# Mutating a minibinder against a head decoration protein

The target was the head decoration protein of a Phycisphaerae bacterium, possibly a single domain of it.

Target sequence: MASYTFTSGSVLQSGATQGALAGEAINAGEFVYLDPSDGKARKAECDATVDKAKVAGIAVNSAVAGQPISYVASGEVTVNAAFLSVGLLLVLSPTAGKCMDVGDLVNTQYVTVIGWSTAADKLKVNLAHSGIQRNPAP

Starting design, a 70-residue minibinder: DEEFFEEILEELEDIESLQELAKVFKKKFKEFNKRIKKNSDPKELIKFLEKMQEKFIPKLFELAEYEYNQ

Structure prediction before any mutation:
């Protein structure tokens, strides 16, 4: 299974952003969570902890640790041209900061819905957080 | 609009995998695009699509839980 890697130079926002300090290096186009220990943004993934699966949004700029990062939690984001199939229901992947087709989820992974692809270069962010039974997040 | 959502739930009733769910979503999204009227309000279209996603969520979680326990 291959996750979708969005090219940082191709990421364009079309909605309101939110901000945090980056807790690690993050590229534009990567999905982030807010770490409860320090409130910093880090790359989200579905196969570690439930906290890392609580996607806050998709980064629209690149940052190194300590620098500000902006992310989109809702609305449409332009991504790589001619990259997505249209109508993909997308979820958080086990690869840090990436999403994948819902059909690629496997056992033990947390289920976090990202949204869907509205066009080959468009992602509609519509987050839905859940945990698989073993430790569902509130 | 109610009929479209009922069709979604009916198509989801018989599926047994997340791969099948992914195919149904893609199919219904294409059907939605064909139904868009030329004068549709963009805000109403966004709400419709969000509601469409909501219809998939219960089945998605059911299938993920089933595959996890198998």
């Amino acid at each position: 299974m291959a996750s979708y890697t969005f090219t940082s130079g191709s990421v364009l926002q079309s909605g309101a952003t939110q901000g945090a300090l980056a807790g690690e290096a993050i590229n534009a186009g990567e999905f982030v969570y807010l770490d409860p220990s320090d409130g910093k943004a880090r790359k989200a993934e579905c196969d570690a902890t439930v906290d890392k699966a609580k996607v806050a949004g998709i980064a629209v700029n690149s940052a190194v640790a300590g620098q500000p990062i902006s992310y989109v939690a809702s609305g449409e984001v332009t991504v790589n041209a001619a990259f997505l199939s249209v109508g993909l229901l997308l979820v958080l992947s086990p690869t840090a900061g990436k999403c994948m087709d819902v059909g690629d989820l496997v056992n033990t992974q947390y289920v976090t819905v990202i949204g869907w692809s509205t066009a080959a270069d468009k992602l509609k962010v519509n987050l839905a957080h859940s945990g698989i039974q073993r430790n569902p997040a509130p | 609009d109610e009929e479209f959502f009922e069709e979604i739930l009916e198509e989801l009733e018989d599926i047994e995998s997340l791969q099948e769910l992914a195919k149904v979503f893609k199919k219904k999204f294409k059907e939605f695009n064909k139904r868009i009227k030329k004068n549709s309000d963009p805000k109403e279209l966004i709400k419709f699509l969000e509601k469409m996603q909501e219809k998939f969520i219960p089945k998605l979680f059911e299938l993920a839980e089933y595959e996890y326990n198998q």

All structures and outcomes here were computed by a prediction model rather than measured, and real binding may differ.

The starting design met the target with its second and third helices. From helix 2, Phe25 and Phe29 lay against the target's Gly87, Trp116 and neighbouring residues, Leu18 touched its Leu105, and Gln19 hydrogen-bonded to its Gly103 backbone. From helix 3, Leu49 also rested on target Trp116, Glu50 formed a salt bridge with target Lys124, and Gln53 hydrogen-bonded to target Asn126. Farther along, the binder's Ile57, Leu60 and Phe61 covered the target's Val113, Val102 and Val111, respectively, and Tyr68 reached target Asn107.

## 1. Glutamine 19 to methionine, phenylalanine 29 to glutamine, glutamate 67 to methionine

Predicted affinity decreased relative to the starting design. The binder could not be placed reliably, so its new contacts were unknown. Methionine could not reproduce the side-chain hydrogen bond to target Gly103, and glutamine removed an aromatic ring from target Val86, Gly87, Trp116 and Thr118. Either loss may have mattered.

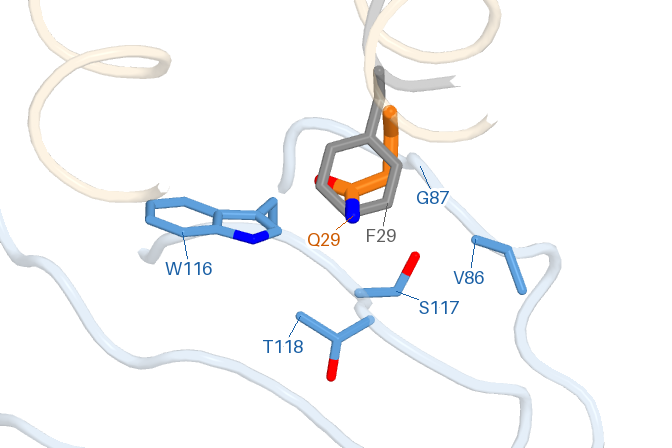
Binder phenylalanine 29 (gray) to glutamine (orange), with target Val86, Gly87, Trp116 and Thr118 in blue. Dashes in these pictures mark polar contacts in a single prediction; the text counts only contacts that most of the models share.

## 2. Leucine 18 to glutamine, phenylalanine 25 to tyrosine, glutamate 67 to arginine

This design was also inferior to the start by the score, and its placement was uncertain. Binder Leu18 had touched target Leu105, while Phe25 had covered target Gly87, Leu88, Leu89 and Trp116. Adding polar groups at these nonpolar contacts was plausibly costly, although no mutation was isolated.

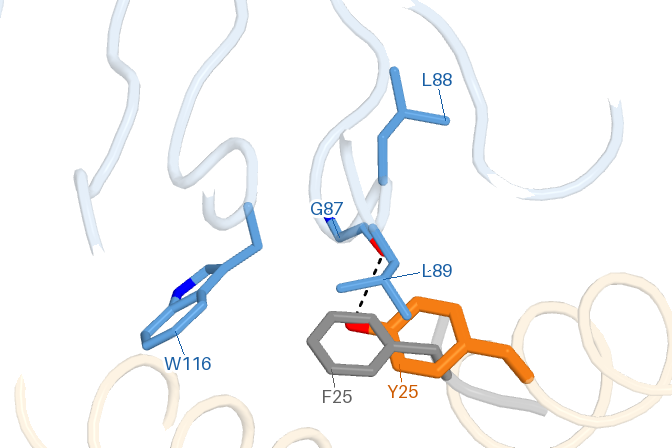
Binder phenylalanine 25 to tyrosine, beside target Gly87, Leu88, Leu89 and Trp116.

## 3. Leucine 60 to valine

The mutation was predicted to boost binding. Valine kept the contact with target Val102 and added Val113. Elsewhere, binder Leu21 reached target Leu89 and binder Phe61 reached target Ala128, though binder Gln53 lost its bond to the target's Asn126 backbone. The shorter side chain may have let the helices settle closer. Val60 was carried forward in the best design so far.

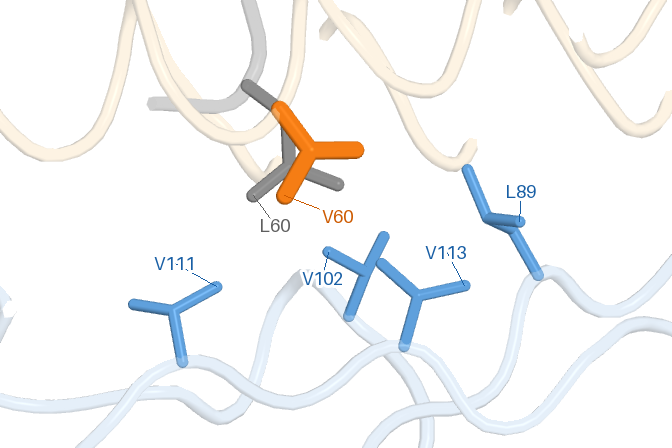
Binder leucine 60 to valine, with target Leu89, Val102, Val111 and Val113.

## 4. Glutamine 53 to glutamate

Against the best design so far, the predicted effect was negative. Glutamate retained the contact with target Trp116 and the hydrogen bond to Asn126, and even added a salt bridge to target Lys124. These contacts did not explain the decline; partly burying a charge may have cost more than the bridge returned.

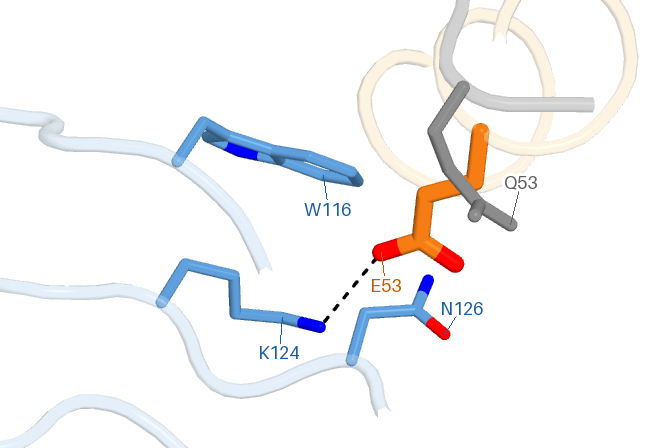
Binder glutamine 53 to glutamate, near target Trp116, Lys124 and Asn126.

## 5. Valine 60 to arginine, alanine 64 to glutamate, glutamate 67 to tyrosine

Predicted affinity decreased sharply, and no dependable complex emerged. Binder Val60 had sat against target Val102 and Val113, a nonpolar surface probably ill suited to a long, charged arginine. The other mutations, beside target Arg134 and Asn135, could also have contributed.

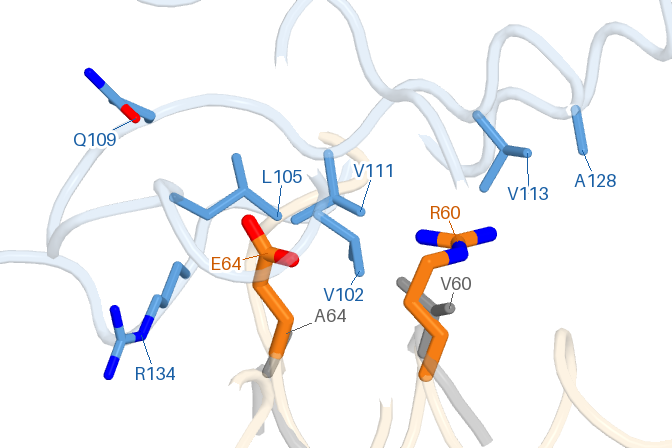
Binder valine 60 to arginine and alanine 64 to glutamate, overlaid on the earlier pose near target Val102, Val111, Val113 and Arg134.

## 6. Alanine 64 to valine

This mutation was predicted to be very harmful. Alanine had rested against target Arg134, whereas the valine design had no trustworthy bound position. Valine is bulkier and less favorable in helices, but without new contacts the cause remained unclear.

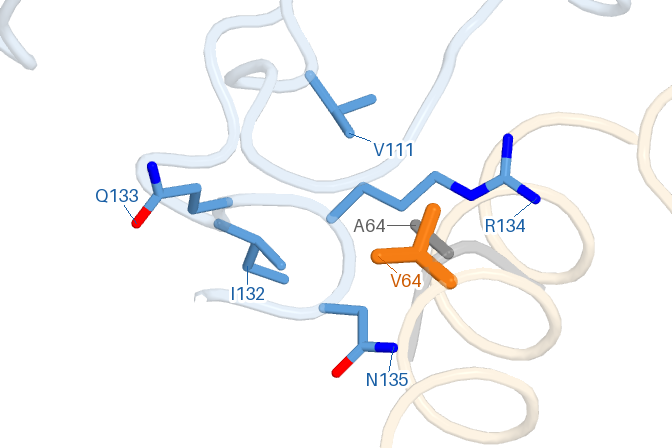
Binder alanine 64 to valine, with target Val111, Ile132 and Arg134.

## 7. Leucine 49 to alanine, glutamate 50 to leucine, isoleucine 57 to valine

Together these were predicted to diminish binding. Binder Ala49 and Val57 still touched target Trp116 and Val113, respectively, but offered less nonpolar surface, a possible reason for the decline. The new leucine only grazed target Trp116 and Asn126, and binder Leu21 lost target Leu89.

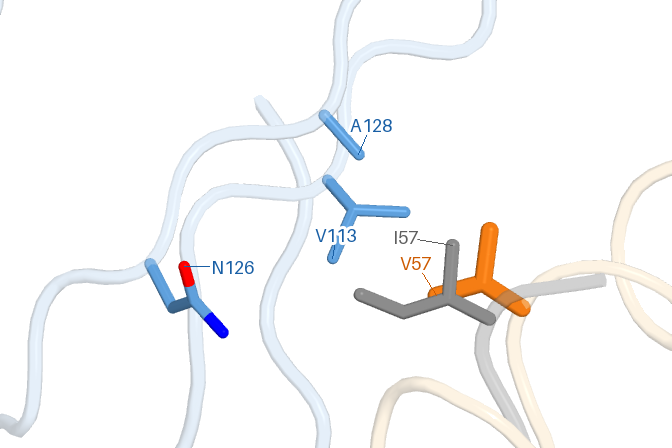
Binder isoleucine 57 to valine, beside target Val113, Asn126 and Ala128.

## 8. Valine 60 to methionine, alanine 64 to arginine

By the score, this was far inferior to the best design so far. Two compact side chains, facing the target's valines and Arg134, became long ones, and the binding arrangement was unresolved. Crowding, or repulsion between the new arginine and target Arg134, could have been responsible.

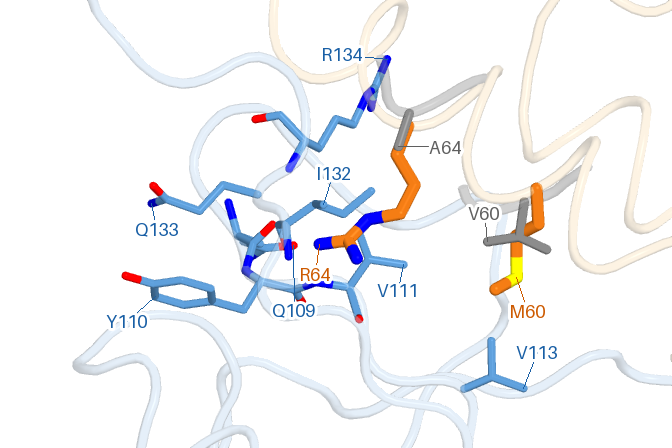
Binder valine 60 to methionine and alanine 64 to arginine, overlaid on the earlier pose near target Val111, Val113, Ile132 and Arg134.

## 9. Phenylalanine 56 to glutamine

The predicted effect was strongly negative. Binder Phe56 had made no consistent target contact, yet without it the binder could not be positioned reliably. Direct contacts did not explain this, though the ring may have supported the binder's own helical packing.

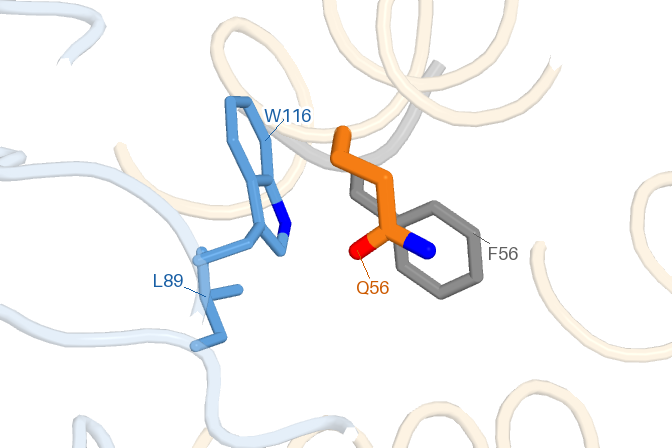
Binder phenylalanine 56 to glutamine, with target Leu89 and Trp116.

## 10. Glutamine 53 to phenylalanine, tyrosine 68 to methionine

The pair decreased predicted affinity. The new ring spread across target Leu89, Val113, Gly115, Trp116 and Asn126, but the hydrogen bond to Asn126 disappeared and binder Phe29 lost target Trp116. Binder residue 68 shifted from target Pro136 to Asn135. The added packing apparently did not repay the losses.

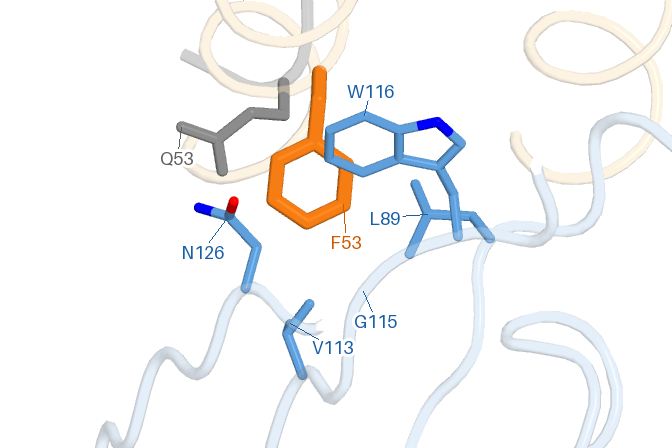
Binder glutamine 53 to phenylalanine, among target Leu89, Val113, Gly115, Trp116 and Asn126.

## 11. Leucine 18 to phenylalanine, phenylalanine 61 to serine, glutamate 67 to lysine

The combination was predicted to be harmful. Binder Phe61 had spanned target Val111, Ala128, Ser130 and Ile132, while serine merely brushed Ser130. Uncovering that patch was a likely cost, although binder residue 18 also traded target Arg134 for Val102.

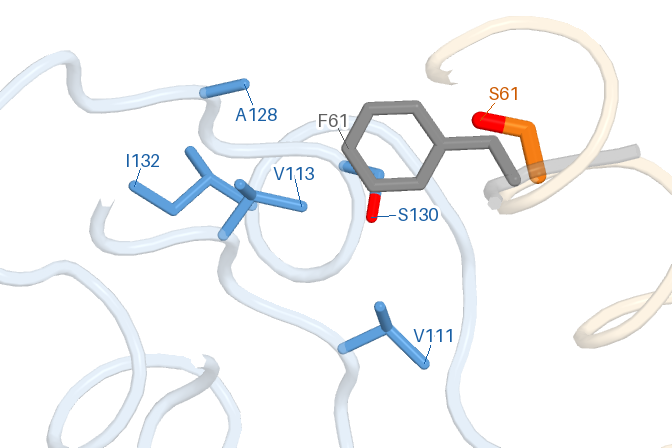
Binder phenylalanine 61 to serine, with target Val111, Ala128, Ser130 and Ile132.

## 12. Asparagine 33 to aspartate, tyrosine 68 to asparagine

Predicted affinity increased. Near the end of helix 3, binder residue 68 exchanged packing against target Pro136 for a hydrogen bond to target Asn107. Binder residue 33 lost a faint contact with target Val86. The new bond was a plausible benefit, but neither mutation was tested alone. Both joined Val60 in the best design so far.

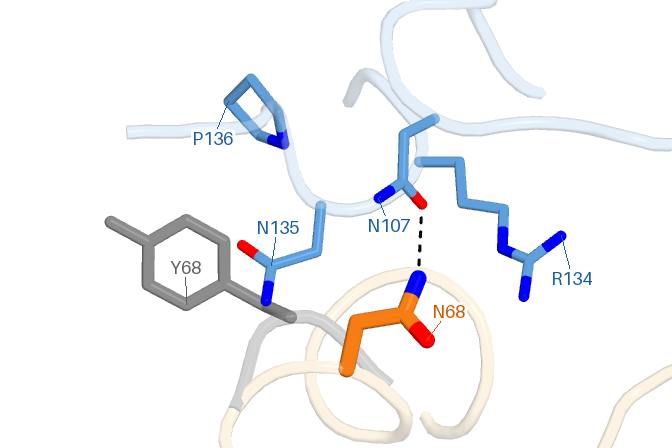
Binder tyrosine 68 to asparagine, near target Asn107, Arg134, Asn135 and Pro136.

## 13. Phenylalanine 61 to leucine

Leucine was predicted to diminish binding greatly. It kept target Val111 and Ser130 but lost Val113, Ala128 and His129, and binder Val60 also parted from target Val113. Hydrophobicity alone seemed insufficient for a patch that the broad aromatic ring had covered.

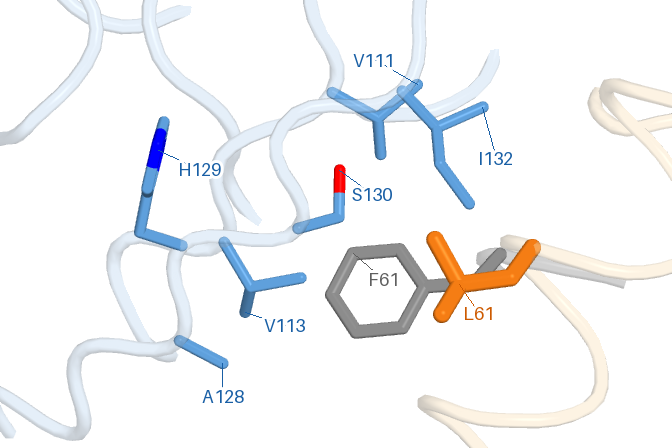
Binder phenylalanine 61 to leucine, with target Val111, Val113, Ala128, His129 and Ser130.

## 14. Glutamine 19 to threonine, phenylalanine 48 to threonine, glutamine 53 to serine

The resulting design was inferior by the score. Binder Thr19 lost the hydrogen bond to target Gly103, perhaps for lack of reach, and Thr48 gave up a marginal contact with target Trp116. Binder Ser53 still bonded to target Asn126, but binder Ala64 lost target Arg134 and Asn135. No single cause could be assigned.

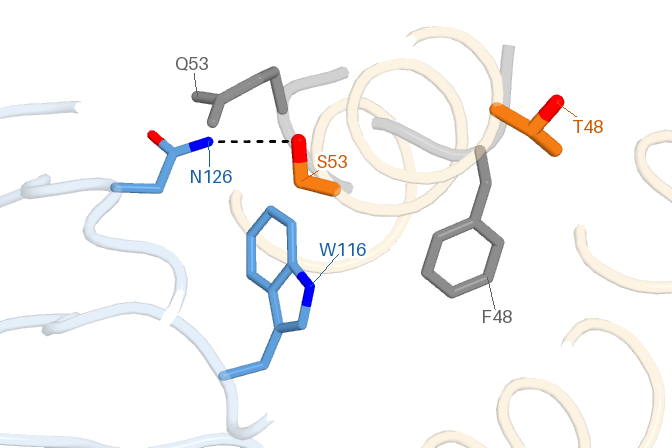
Binder glutamine 53 to serine and phenylalanine 48 to threonine, with the old binder overlaid on the new pose beside target Trp116 and Asn126.

## 15. Phenylalanine 25 to lysine

A large decrease in predicted affinity followed. Lysine retained target Leu89 but lost Gly87, Leu88 and Trp116, and the binder's nearby Leu21 and Lys26 lost contacts too. A flexible, charged chain was probably a poor substitute for a ring on these nonpolar strands.

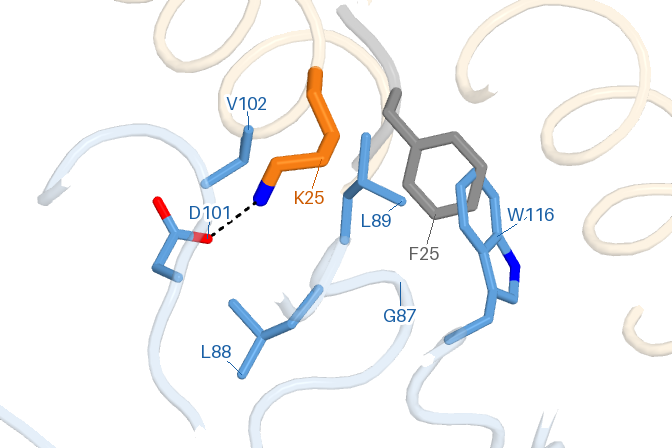
Binder phenylalanine 25 to lysine, beside target Gly87, Leu88, Leu89 and Trp116.

## 16. Glutamine 19 to lysine, glutamate 54 to glutamine, alanine 64 to valine

This design was far superior by the score and became the best design so far, with all three mutations carried forward. Binder Lys19 preserved the hydrogen bond to the target's Gly103 backbone and added packing there, while binder Gln54 made no lasting target contact. Binder Val64 lost a backbone bond to target Asn135 but touched target Val111 and Ile132 as well as Arg134. Binder Asn68 now bonded to the backbone of target Gln133 and Asn135.

Valine seemed to extend the nonpolar interface, yet the same mutation alone had been very harmful by prediction in design 6. Its effect apparently depended on the accompanying mutations, those inherited from design 12, or both.

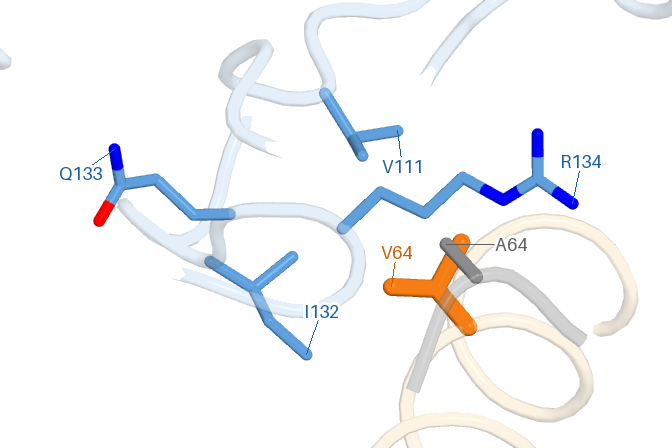
Binder alanine 64 to valine, among target Val111, Ile132, Gln133 and Arg134.

## 17. Leucine 49 to tyrosine, glutamate 67 to asparagine

These mutations had a negative predicted effect. Tyrosine kept target Trp116 and added Thr118 and Lys124. However, binder residue 67 lost its salt bridge to target Arg134, and binder Leu18 lost contact with the same arginine. Those losses may have outweighed the extra packing.

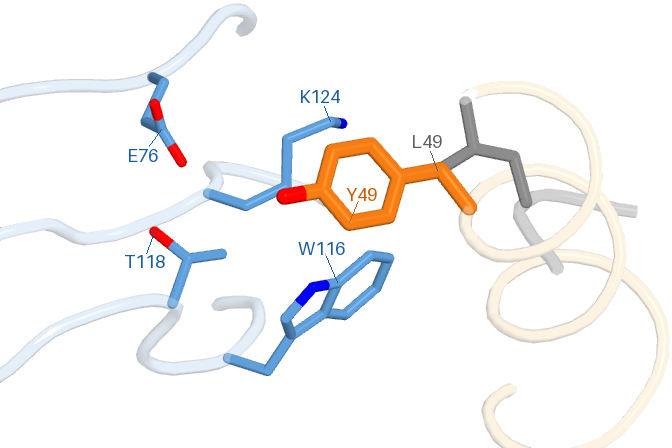
Binder leucine 49 to tyrosine, near target Glu76, Trp116, Thr118 and Lys124.

## 18. Lysine 34 to arginine, isoleucine 57 to valine

The pair was predicted to diminish binding. Neither side chain at binder position 34 engaged the target consistently. Valine kept target Val113 but lost Asn126, suggesting that isoleucine's extra carbon was useful, though its effect was not isolated.

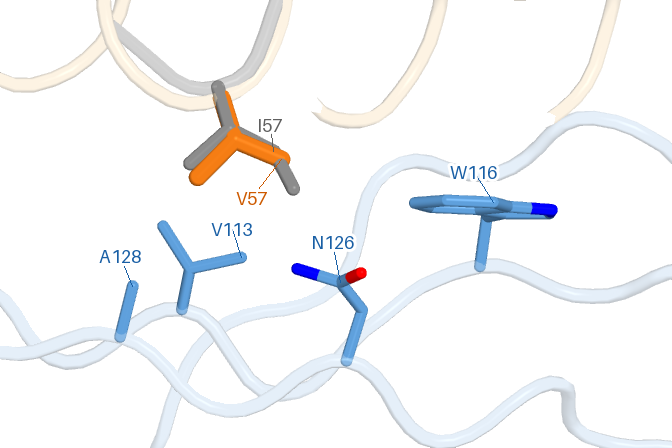
Binder isoleucine 57 to valine, with target Val113, Trp116, Asn126 and Ala128.

## The final design and what the target favored

Design 16 was the overall best, far superior to the start by the score, with a confidently predicted interface. It carried glutamine 19 to lysine, asparagine 33 to aspartate, glutamate 54 to glutamine, leucine 60 to valine, alanine 64 to valine and tyrosine 68 to asparagine.

Final sequence: DEEFFEEILEELEDIESLKELAKVFKKKFKEFDKRIKKNSDPKELIKFLEKMQQKFIPKVFELVEYENNQ

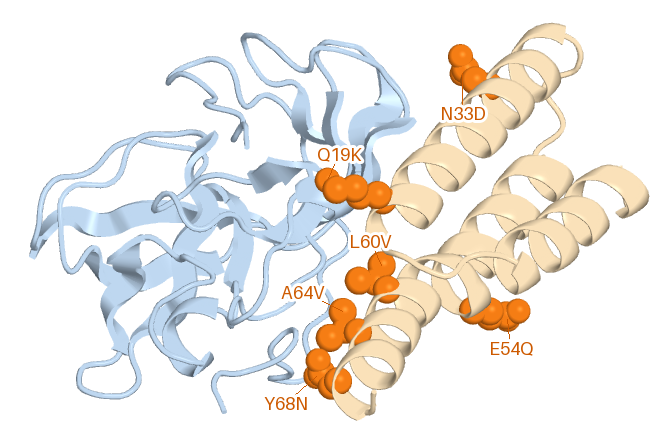
The final complex, with the target pale blue, the binder pale orange and side chains that differ from the start as orange spheres.

The predictions favored aromatic rings at two binder positions: Phe25 against the target's Gly87 to Leu89 strand and Trp116, and Phe61 across its Val111, Val113 and Ala128 to Ser130. They preferred compact valine at binder position 60 and retention of Phe56, probably as internal support. With less direct evidence, they favored the binder's nonpolar Leu18, Phe29, Leu49 and Ile57. Its Val64 was favored only in combination.

Around this core, the preferred binder offered polar partners: Lys19 for the target's Gly103 backbone, neutral Gln53 for its Asn126, Glu67 for its Arg134, and Asn68 for its Gln133 and Asn135 backbone. The predictions argued against shrinking the aromatic anchors, placing charge at binder positions 25 or 53, and introducing long side chains at 60 and 64 together. Extra contacts alone did not reliably increase predicted affinity.